A binder at this site on a cupin type-2 domain-containing protein from Chloroflexota faces a mixed surface. Nonpolar side chains on the target's strands offer packing away from water, while nearby glutamates, arginines and histidines need polar partners if they are covered. The binder here is a nanobody.

Target sequence: MPFCNIKSRPELEVAPNAMTKTFWGENMLLSLIKLQPHTEVPTHRHTHEQVGIVLEGEVLLWIGNEQCLLKSGDCFIVPSNVDHGACTEASHSLIADIFSPIREEFIY

Starting nanobody: QVQLQESGGGLVQAGGSLRLSCAASGSISRFKINGWYRQAPGKEREFVAGIYIGGITKYADSVKGRFTISRDNDTVYLQMNSLKPEDTAVYYCAAILSLWSGDFDNLDYWGQGTQVTVSS

A model of the two together, with the target as the first chain:
Amino acid sequence: MPFCNIKSRPELEVAPNAMTKTFWGENMLLSLIKLQPHTEVPTHRHTHEQVGIVLEGEVLLWIGNEQCLLKSGDCFIVPSNVDHGACTEASHSLIADIFSPIREEFIY
Amino acid sequence: QVQLQESGGGLVQAGGSLRLSCAASGSISRFKINGWYRQAPGKEREFVAGIYIGGITKYADSVKGRFTISRDNDTVYLQMNSLKPEDTAVYYCAAILSLWSGDFDNLDYWGQGTQVTVSS
Repeated sequence: MPFCNIKSRPELEVAPNAMTKTFWGENMLLSLIKLQPHTEVPTHRHTHEQVGIVLEGEVLLWIGNEQCLLKSGDCFIVPSNVDHGACTEASHSLIADIFSPIREEFIY
Repeated sequence: QVQLQESGGGLVQAGGSLRLSCAASGSISRFKINGWYRQAPGKEREFVAGIYIGGITKYADSVKGRFTISRDNDTVYLQMNSLKPEDTAVYYCAAILSLWSGDFDNLDYWGQGTQVTVSS
């Protein structure tokens, strides 16, 4: 089924206060991640290339040595194996991420 | 504090089987990634098998077809069949509580290890 039902998809906990819903094809995985207010995504890296867009709210994102406060409609690119992290303040953030290749840890 | 404890190690003849278990203080279901690692005398610790919270498993080439990782809410298992003297090592279970990095090289929680000795 090429059409995804977001409402019926159970959430996957990535970490405390960070819940996602994931969908995937052969080479790409979509993650719709919600960060609660005052949540930190610690600096980390992975081999998967990541692109994303903020759908709701705001998020401070750092990628390598650069950082930017992103708002609804803002996009970003995380190249393979580049350190990155994020945090939210008073506002939650809903972010759509696409990973390639598929992140198998996000399959459920 | 989360602690992991292995059990099920011991001495076994080549060709035999052992089943290792890993239990956690608290429920093992909180972990997002679980793994088994081993270290033979004079060698670096190496990955053996891993399981993601969604059920996908990974294996080192040297154990594929012989070892099976599994988990339930309370315990992670490593079923080891067709054991060889080269499988002799201390076996460690390990885990992490988040999916941010998602690789088996950076697990945060480690057990004390259980000895597996395979006699020829």

All structures and binding outcomes below come from computed complexes and their scoring, not from measurement. Residues are numbered sequentially along each chain, without an antibody numbering scheme. Each mutant is made from, and compared with, the best design so far.

## Mutant 1: I53E, K58T, L97R

Binder Lys58 forms a salt bridge with target Glu104, while binder Ile53 and Leu97 graze target Leu12 and Val14, respectively. What happens when all three positions change charge?

Prediction: A large predicted loss, with no reliable placement of the nanobody. Removing the bridge or putting charges beside nonpolar residues could each contribute.

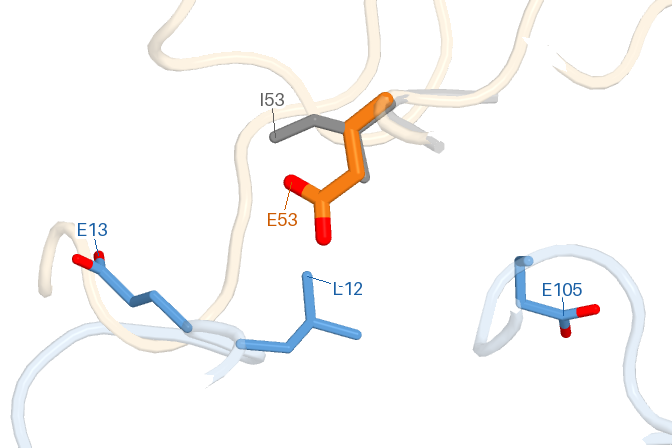
I53E overlaid on the earlier pose near target Leu12, Glu13 and Glu105, with the old side chain gray, the new one orange and target residues blue. Here and below, any dashes link polar atoms that lie close in one sampled model; the description keeps to bonds found in a majority of the models.

## Mutant 2: Y52N, I56L, S101T

In the binder's CDR2 loop, Tyr52 lies against target Glu104 and Glu105, and Ile56 against target Glu104 and Ile107. CDR3 Ser101 skims the target around His44 and Arg103. How does reshaping all three fare?

Prediction: The mutant is far inferior by the score, and its pose is uncertain. Asparagine lacks tyrosine's broad packing face, a plausible cost, though no edit is isolated.

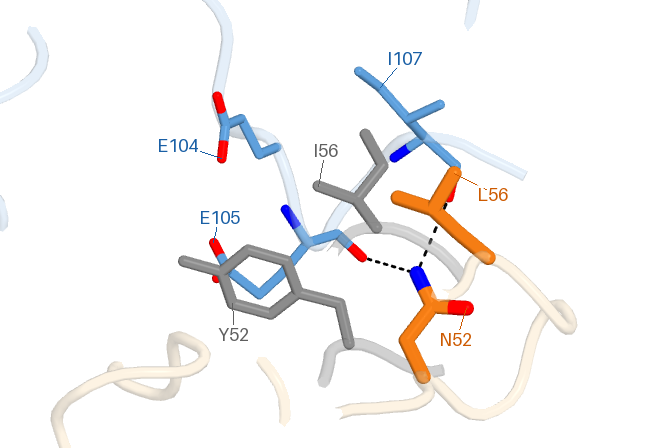
Y52N and I56L with target Glu104, Glu105 and Ile107.

## Mutant 3: N106D

Binder Asn106, in CDR3, has no lasting contact with the target. Does turning its amide into an acid matter?

Prediction: The edit is predicted to impair binding greatly. Aspartate makes no lasting contact either, so contacts do not explain the result.

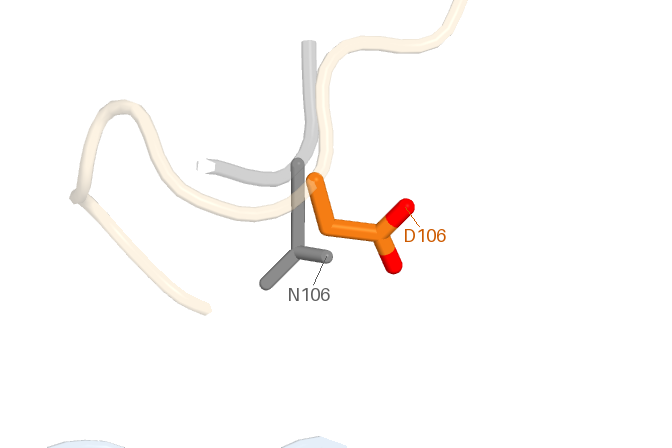
N106D, with no target residue close enough to draw.

## Mutant 4: I56T, L99Y, S101T

Binder Leu99, in CDR3, nestles among target Leu12, Val14, Glu105 and Phe106, and its backbone hydrogen bonds to target Val14 and Arg103. What if it becomes tyrosine, while threonines replace binder Ile56, against target Glu104 and Ile107, and the lightly engaged Ser101?

Prediction: This is expected to be a much weaker binder, and no dependable pose emerges. Tyrosine may crowd leucine's niche, although the threonines could share the blame.

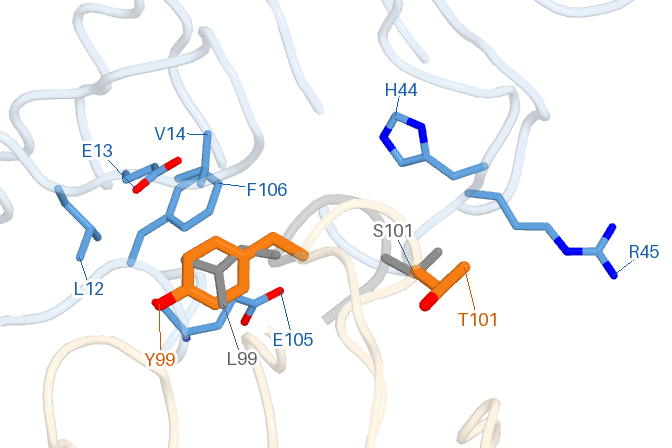
L99Y and S101T with target residues including Leu12, Val14, His44 and Phe106.

## Mutant 5: S98K

Binder Ser98, in CDR3, brushes target Val14 and Ala15. What does a long, positive side chain do here?

Prediction: The predicted loss is large, leaving the binding geometry unresolved. Lysine's length and charge probably suit this nonpolar stretch of strand poorly.

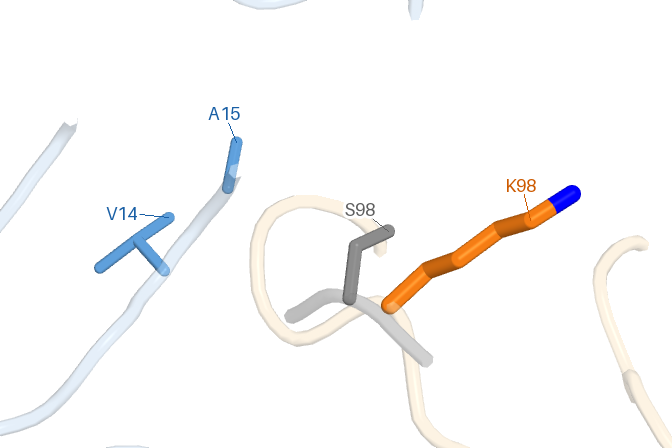
S98K beside target Val14 and Ala15.

## Mutant 6: K58Y

Binder Lys58, in CDR2, pairs with target Glu104. How does an aromatic side chain compare?

Prediction: Tyrosine is far inferior by the score and yields no trustworthy pose. It can hydrogen bond but cannot form a salt bridge, which suggests that the positive charge matters.

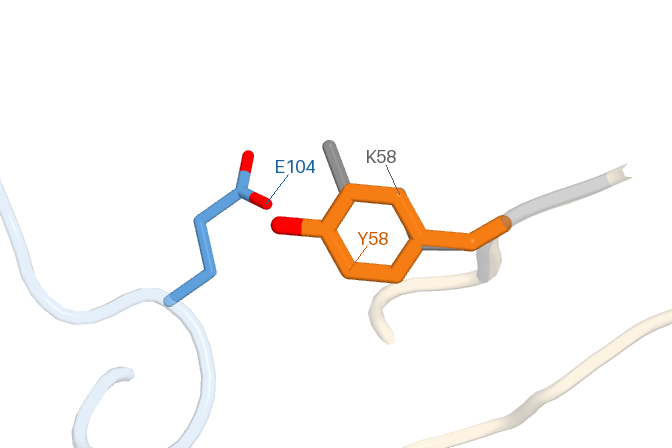
K58Y overlaid on the earlier pose beside target Glu104.

## Mutant 7: W100L

Binder Trp100, in CDR3, fills a pocket of target Val14, Ala15, Ala18, Ile33, Val41, Pro42 and His44. Its backbone hydrogen bonds to target His44 and Arg103. What follows from a smaller hydrophobic residue?

Prediction: The edit is predicted to impair binding. Leucine packs against only Ala15, Pro42 and His44, and keeps the bond to Arg103. Binder Ser101 gains a hydrogen bond to the target Arg45 backbone, but binder Lys32 loses its salt bridge to target Glu13. Leucine likely underfills the pocket.

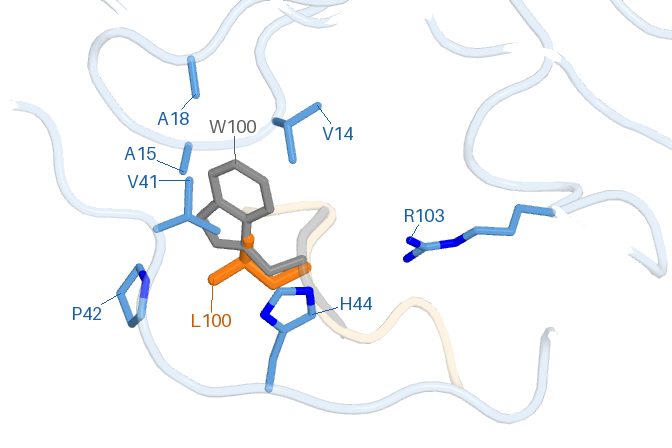
W100L with target residues including Val14, Ala15, Pro42 and His44.

## Mutant 8: S101L

Binder Ser101 lightly meets target His44, Arg45, His46, Arg103 and Glu105. How does leucine fare among them?

Prediction: A weaker binder is expected. Leucine rests against target His44, while binder Trp100 gains contact with target Leu35 but loses its backbone hydrogen bond to His44. The added packing apparently does not repay that disturbance.

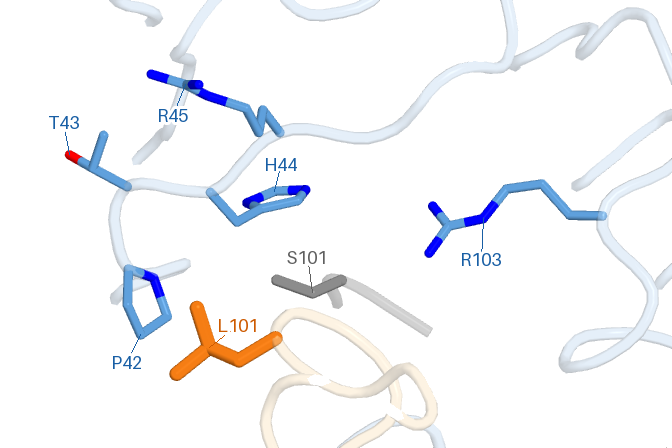
S101L with target Pro42, Thr43, His44, Arg45 and Arg103.

## Mutant 9: Y52N, G54R, G102D

Binder Tyr52 covers target Glu104 and Glu105. Binder Gly54 just reaches target Ile107 and Tyr108, as binder Gly102 does target Arg103 and Glu105. What if the ring goes and both glycines gain charged side chains?

Prediction: Together the edits give a large predicted loss, with no reliable pose. Lost ring packing and crowding at either glycine are possible causes that this mutant cannot separate.

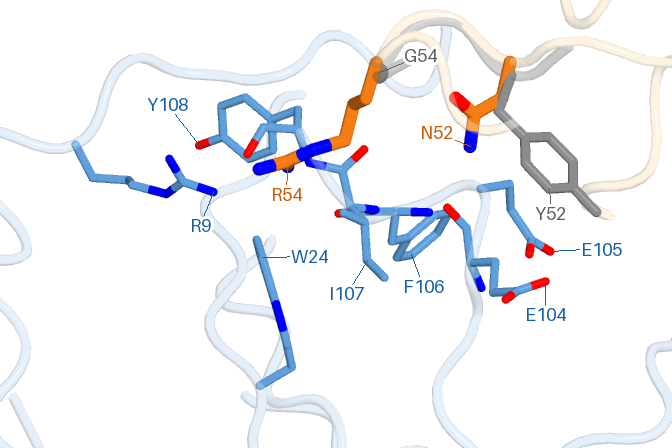
G54R and Y52N overlaid on the earlier pose near target Glu104, Glu105, Ile107 and Tyr108.

## Mutant 10: G102D

Binder Gly102, in CDR3, grazes the oppositely charged target residues Arg103 and Glu105. What does aspartate do on its own?

Prediction: It is predicted to impair binding severely, and the pose is again uncertain. Repulsion from Glu105 may outweigh attraction to Arg103, or the loop may need glycine's small size and flexibility.

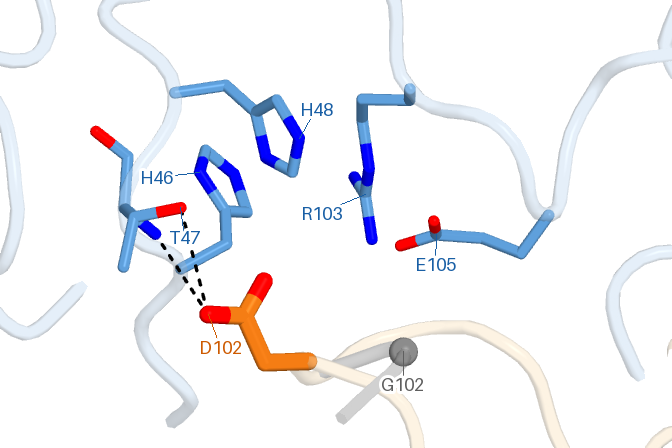
G102D with target His46, Thr47, His48, Arg103 and Glu105.

## Mutant 11: G54S, L97I, L99I

Binder Gly54 skims target Ile107 and Tyr108, binder Leu97 skims target Val14, and binder Leu99 occupies the niche around target Leu12 and Phe106. How do three modest edits add up?

Prediction: The mutant is far inferior by the score. Ser54 now leans on target Ile107, Ile97 still grazes Val14, and Ile99 keeps its backbone bonds but loses Leu12. Binder Lys32 contacts Leu12 and gives up its bridge to target Glu13. Isoleucine's branching may fit poorly at 99, though that edit is not isolated.

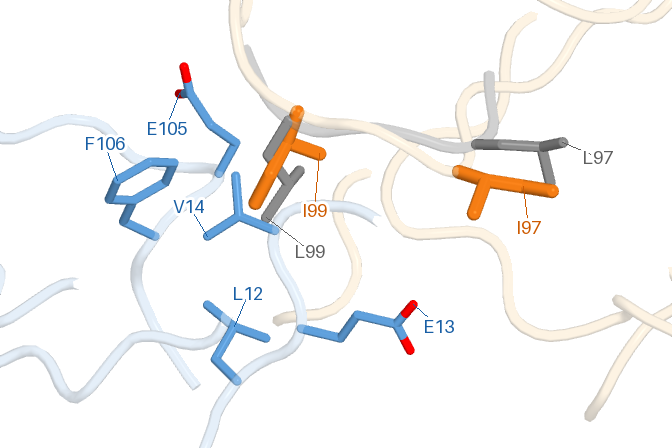
L99I and L97I with target Leu12, Glu13, Val14, Glu105 and Phe106.

## Mutant 12: G54L

Binder Gly54, in CDR2, makes only glancing contact with target Ile107 and Tyr108. What comes of offering them a hydrophobic side chain?

Prediction: A much weaker binder is expected, with no settled pose. Every replacement tried here accompanies a loss, suggesting that the loop has little room or needs glycine's backbone freedom.

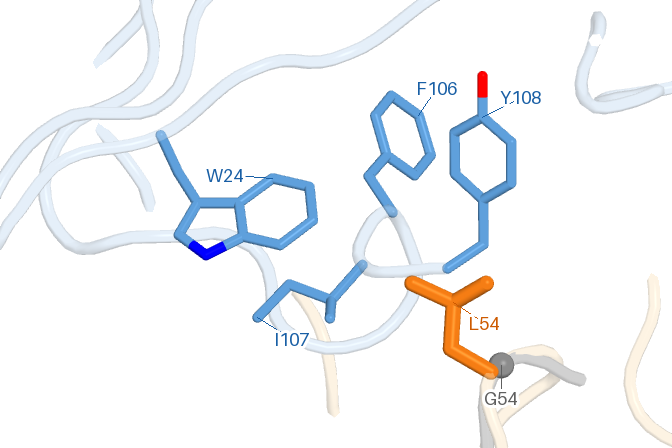
G54L overlaid on the earlier pose near target Trp24, Phe106, Ile107 and Tyr108.

## Mutant 13: K32S, K58D, L99I

Binder Lys32, in CDR1, and Lys58 form salt bridges with target Glu13 and Glu104, respectively. What if both change, along with binder Leu99 beside target Leu12 and Val14?

Prediction: The result is a large predicted loss without a dependable pose. Neither bridge can form, and Asp58 may repel Glu104, but each edit's share is unknown.

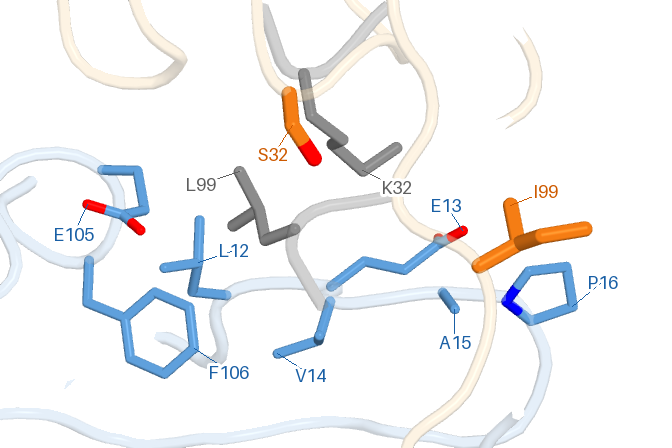
L99I and K32S overlaid on the earlier pose near target Leu12, Glu13, Val14 and Phe106.

## Mutant 14: I53V, S98N, D103S

Binder Ile53 brushes target Leu12, binder Ser98 brushes target Val14 and Ala15, and binder Asp103 has no persistent target contact. What is the effect of editing these peripheral positions?

Prediction: The edits are predicted to improve binding, and all three carry forward in the best design so far. Asn98 packs against target Ala15, and binder Ser101 gains a hydrogen bond to the target Arg45 backbone. Val53 still brushes Leu12, while Ser103 stays unengaged. Closer packing or less negative charge may help, but no single edit can take the credit.

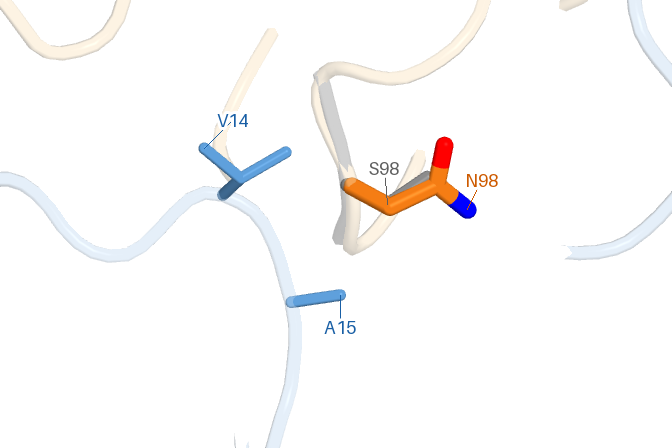
S98N beside target Val14 and Ala15.

## Mutant 15: I96K

Binder Ile96, in CDR3, makes no lasting target contact. What does lysine change?

Prediction: This mutant is superior by the score and becomes the best design so far. Lys96 makes no lasting contact either, but the backbone of binder Gly102 gains a hydrogen bond to target Glu105. The benefit may be indirect, through loop shape or attraction to the target's acidic residues.

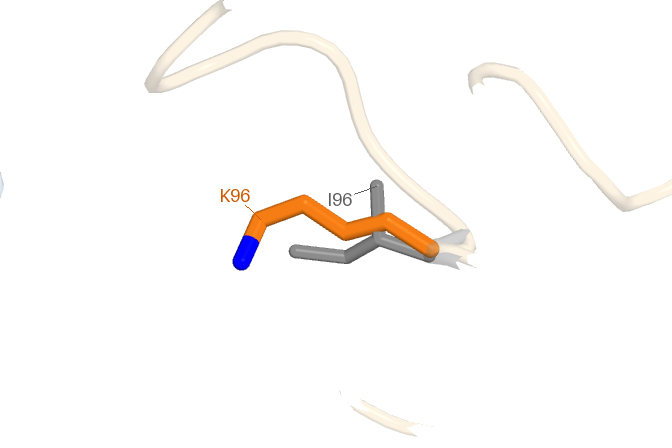
I96K, with no target residue close enough to draw.

## Mutant 16: K32N, L99Y, W100T

Binder Lys32 pairs with target Glu13, while binder Leu99 and Trp100 fill the niche and pocket adjoining target Val14. What happens when all three are replaced?

Prediction: Binding is predicted to be greatly impaired, and the nanobody has no reliable placement. A missing salt bridge, a crowded niche and an underfilled pocket could all contribute.

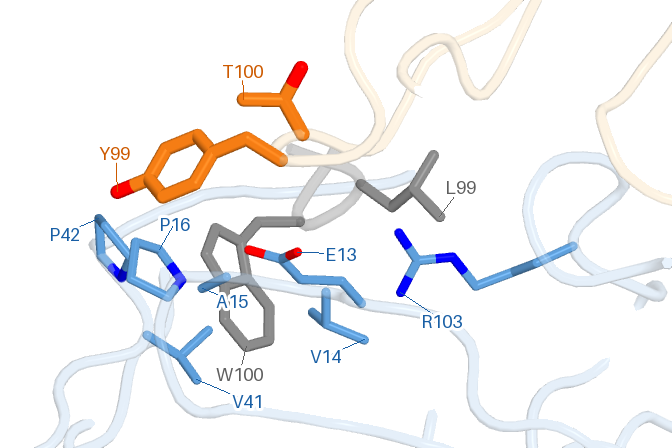
W100T and L99Y with target residues including Glu13, Val14, Val41 and Pro42.

## Mutant 17: I56N, W100F, G102S

Binder Ile56 lies against target Glu104 and Ile107, Trp100 fills its pocket, and the Gly102 backbone bonds to target Glu105. How do a smaller ring and two polar side chains compare?

Prediction: They bring a large predicted loss. Asn56 trades its packing for a hydrogen bond to the Glu104 backbone. Phe100 retains the backbone bonds but misses target Ala18 and Ile33, and Ser102 loses the bond to Glu105. Any of these changes could be responsible.

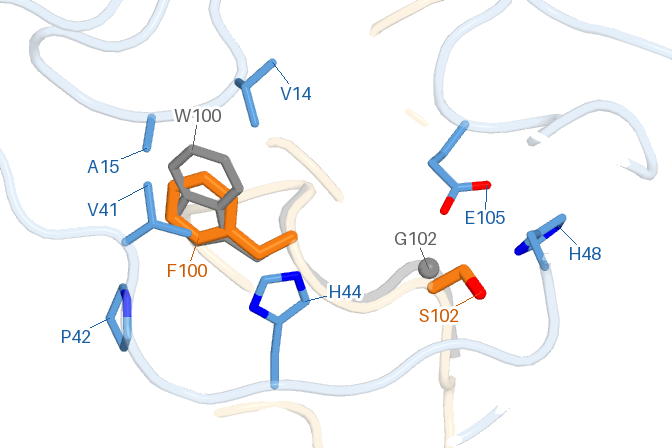
W100F and G102S with target residues including Val14, Val41, His44 and Glu105.

## The resulting design

Mutant 15 is the best overall. It carries I53V, I96K, S98N and D103S, and is expected to be a much stronger binder than the starting nanobody.

Final sequence: QVQLQESGGGLVQAGGSLRLSCAASGSISRFKINGWYRQAPGKEREFVAGIYVGGITKYADSVKGRFTISRDNDTVYLQMNSLKPEDTAVYYCAAKLNLWSGSFDNLDYWGQGTQVTVSS

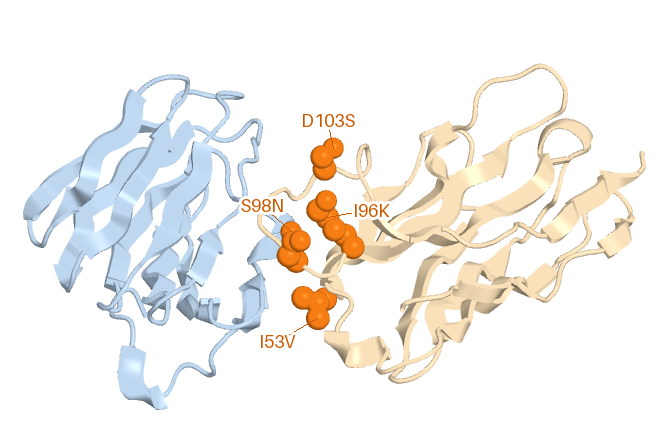
The whole final complex, with the target pale blue, the binder pale orange and side chains that differ from the start as orange spheres.

## What this target wants

The predictions favor a hydrophobic CDR3 core held by backbone hydrogen bonds: binder Leu99 against target Leu12, Val14 and Phe106, and the large ring of binder Trp100 reaching target Ala18 and Ile33. Around it, they favor positive side chains at binder positions 32 and 58, opposite target Glu13 and Glu104, with aromatic Tyr52 and aliphatic Ile56 covering the target's surface around Glu104.

The best model also places binder Asn98 against target Ala15 and keeps Ser101 and Gly102 small and hydrogen bonded. Both predicted gains make CDR3 less negative at positions without direct contact, although charge is not established as the cause.

The predictions argue against shrinking binder Trp100, removing the charge of Lys58, or replacing Gly54 or Gly102. They also disfavor lysine at binder position 98, leucine at 101 and aspartate at 106.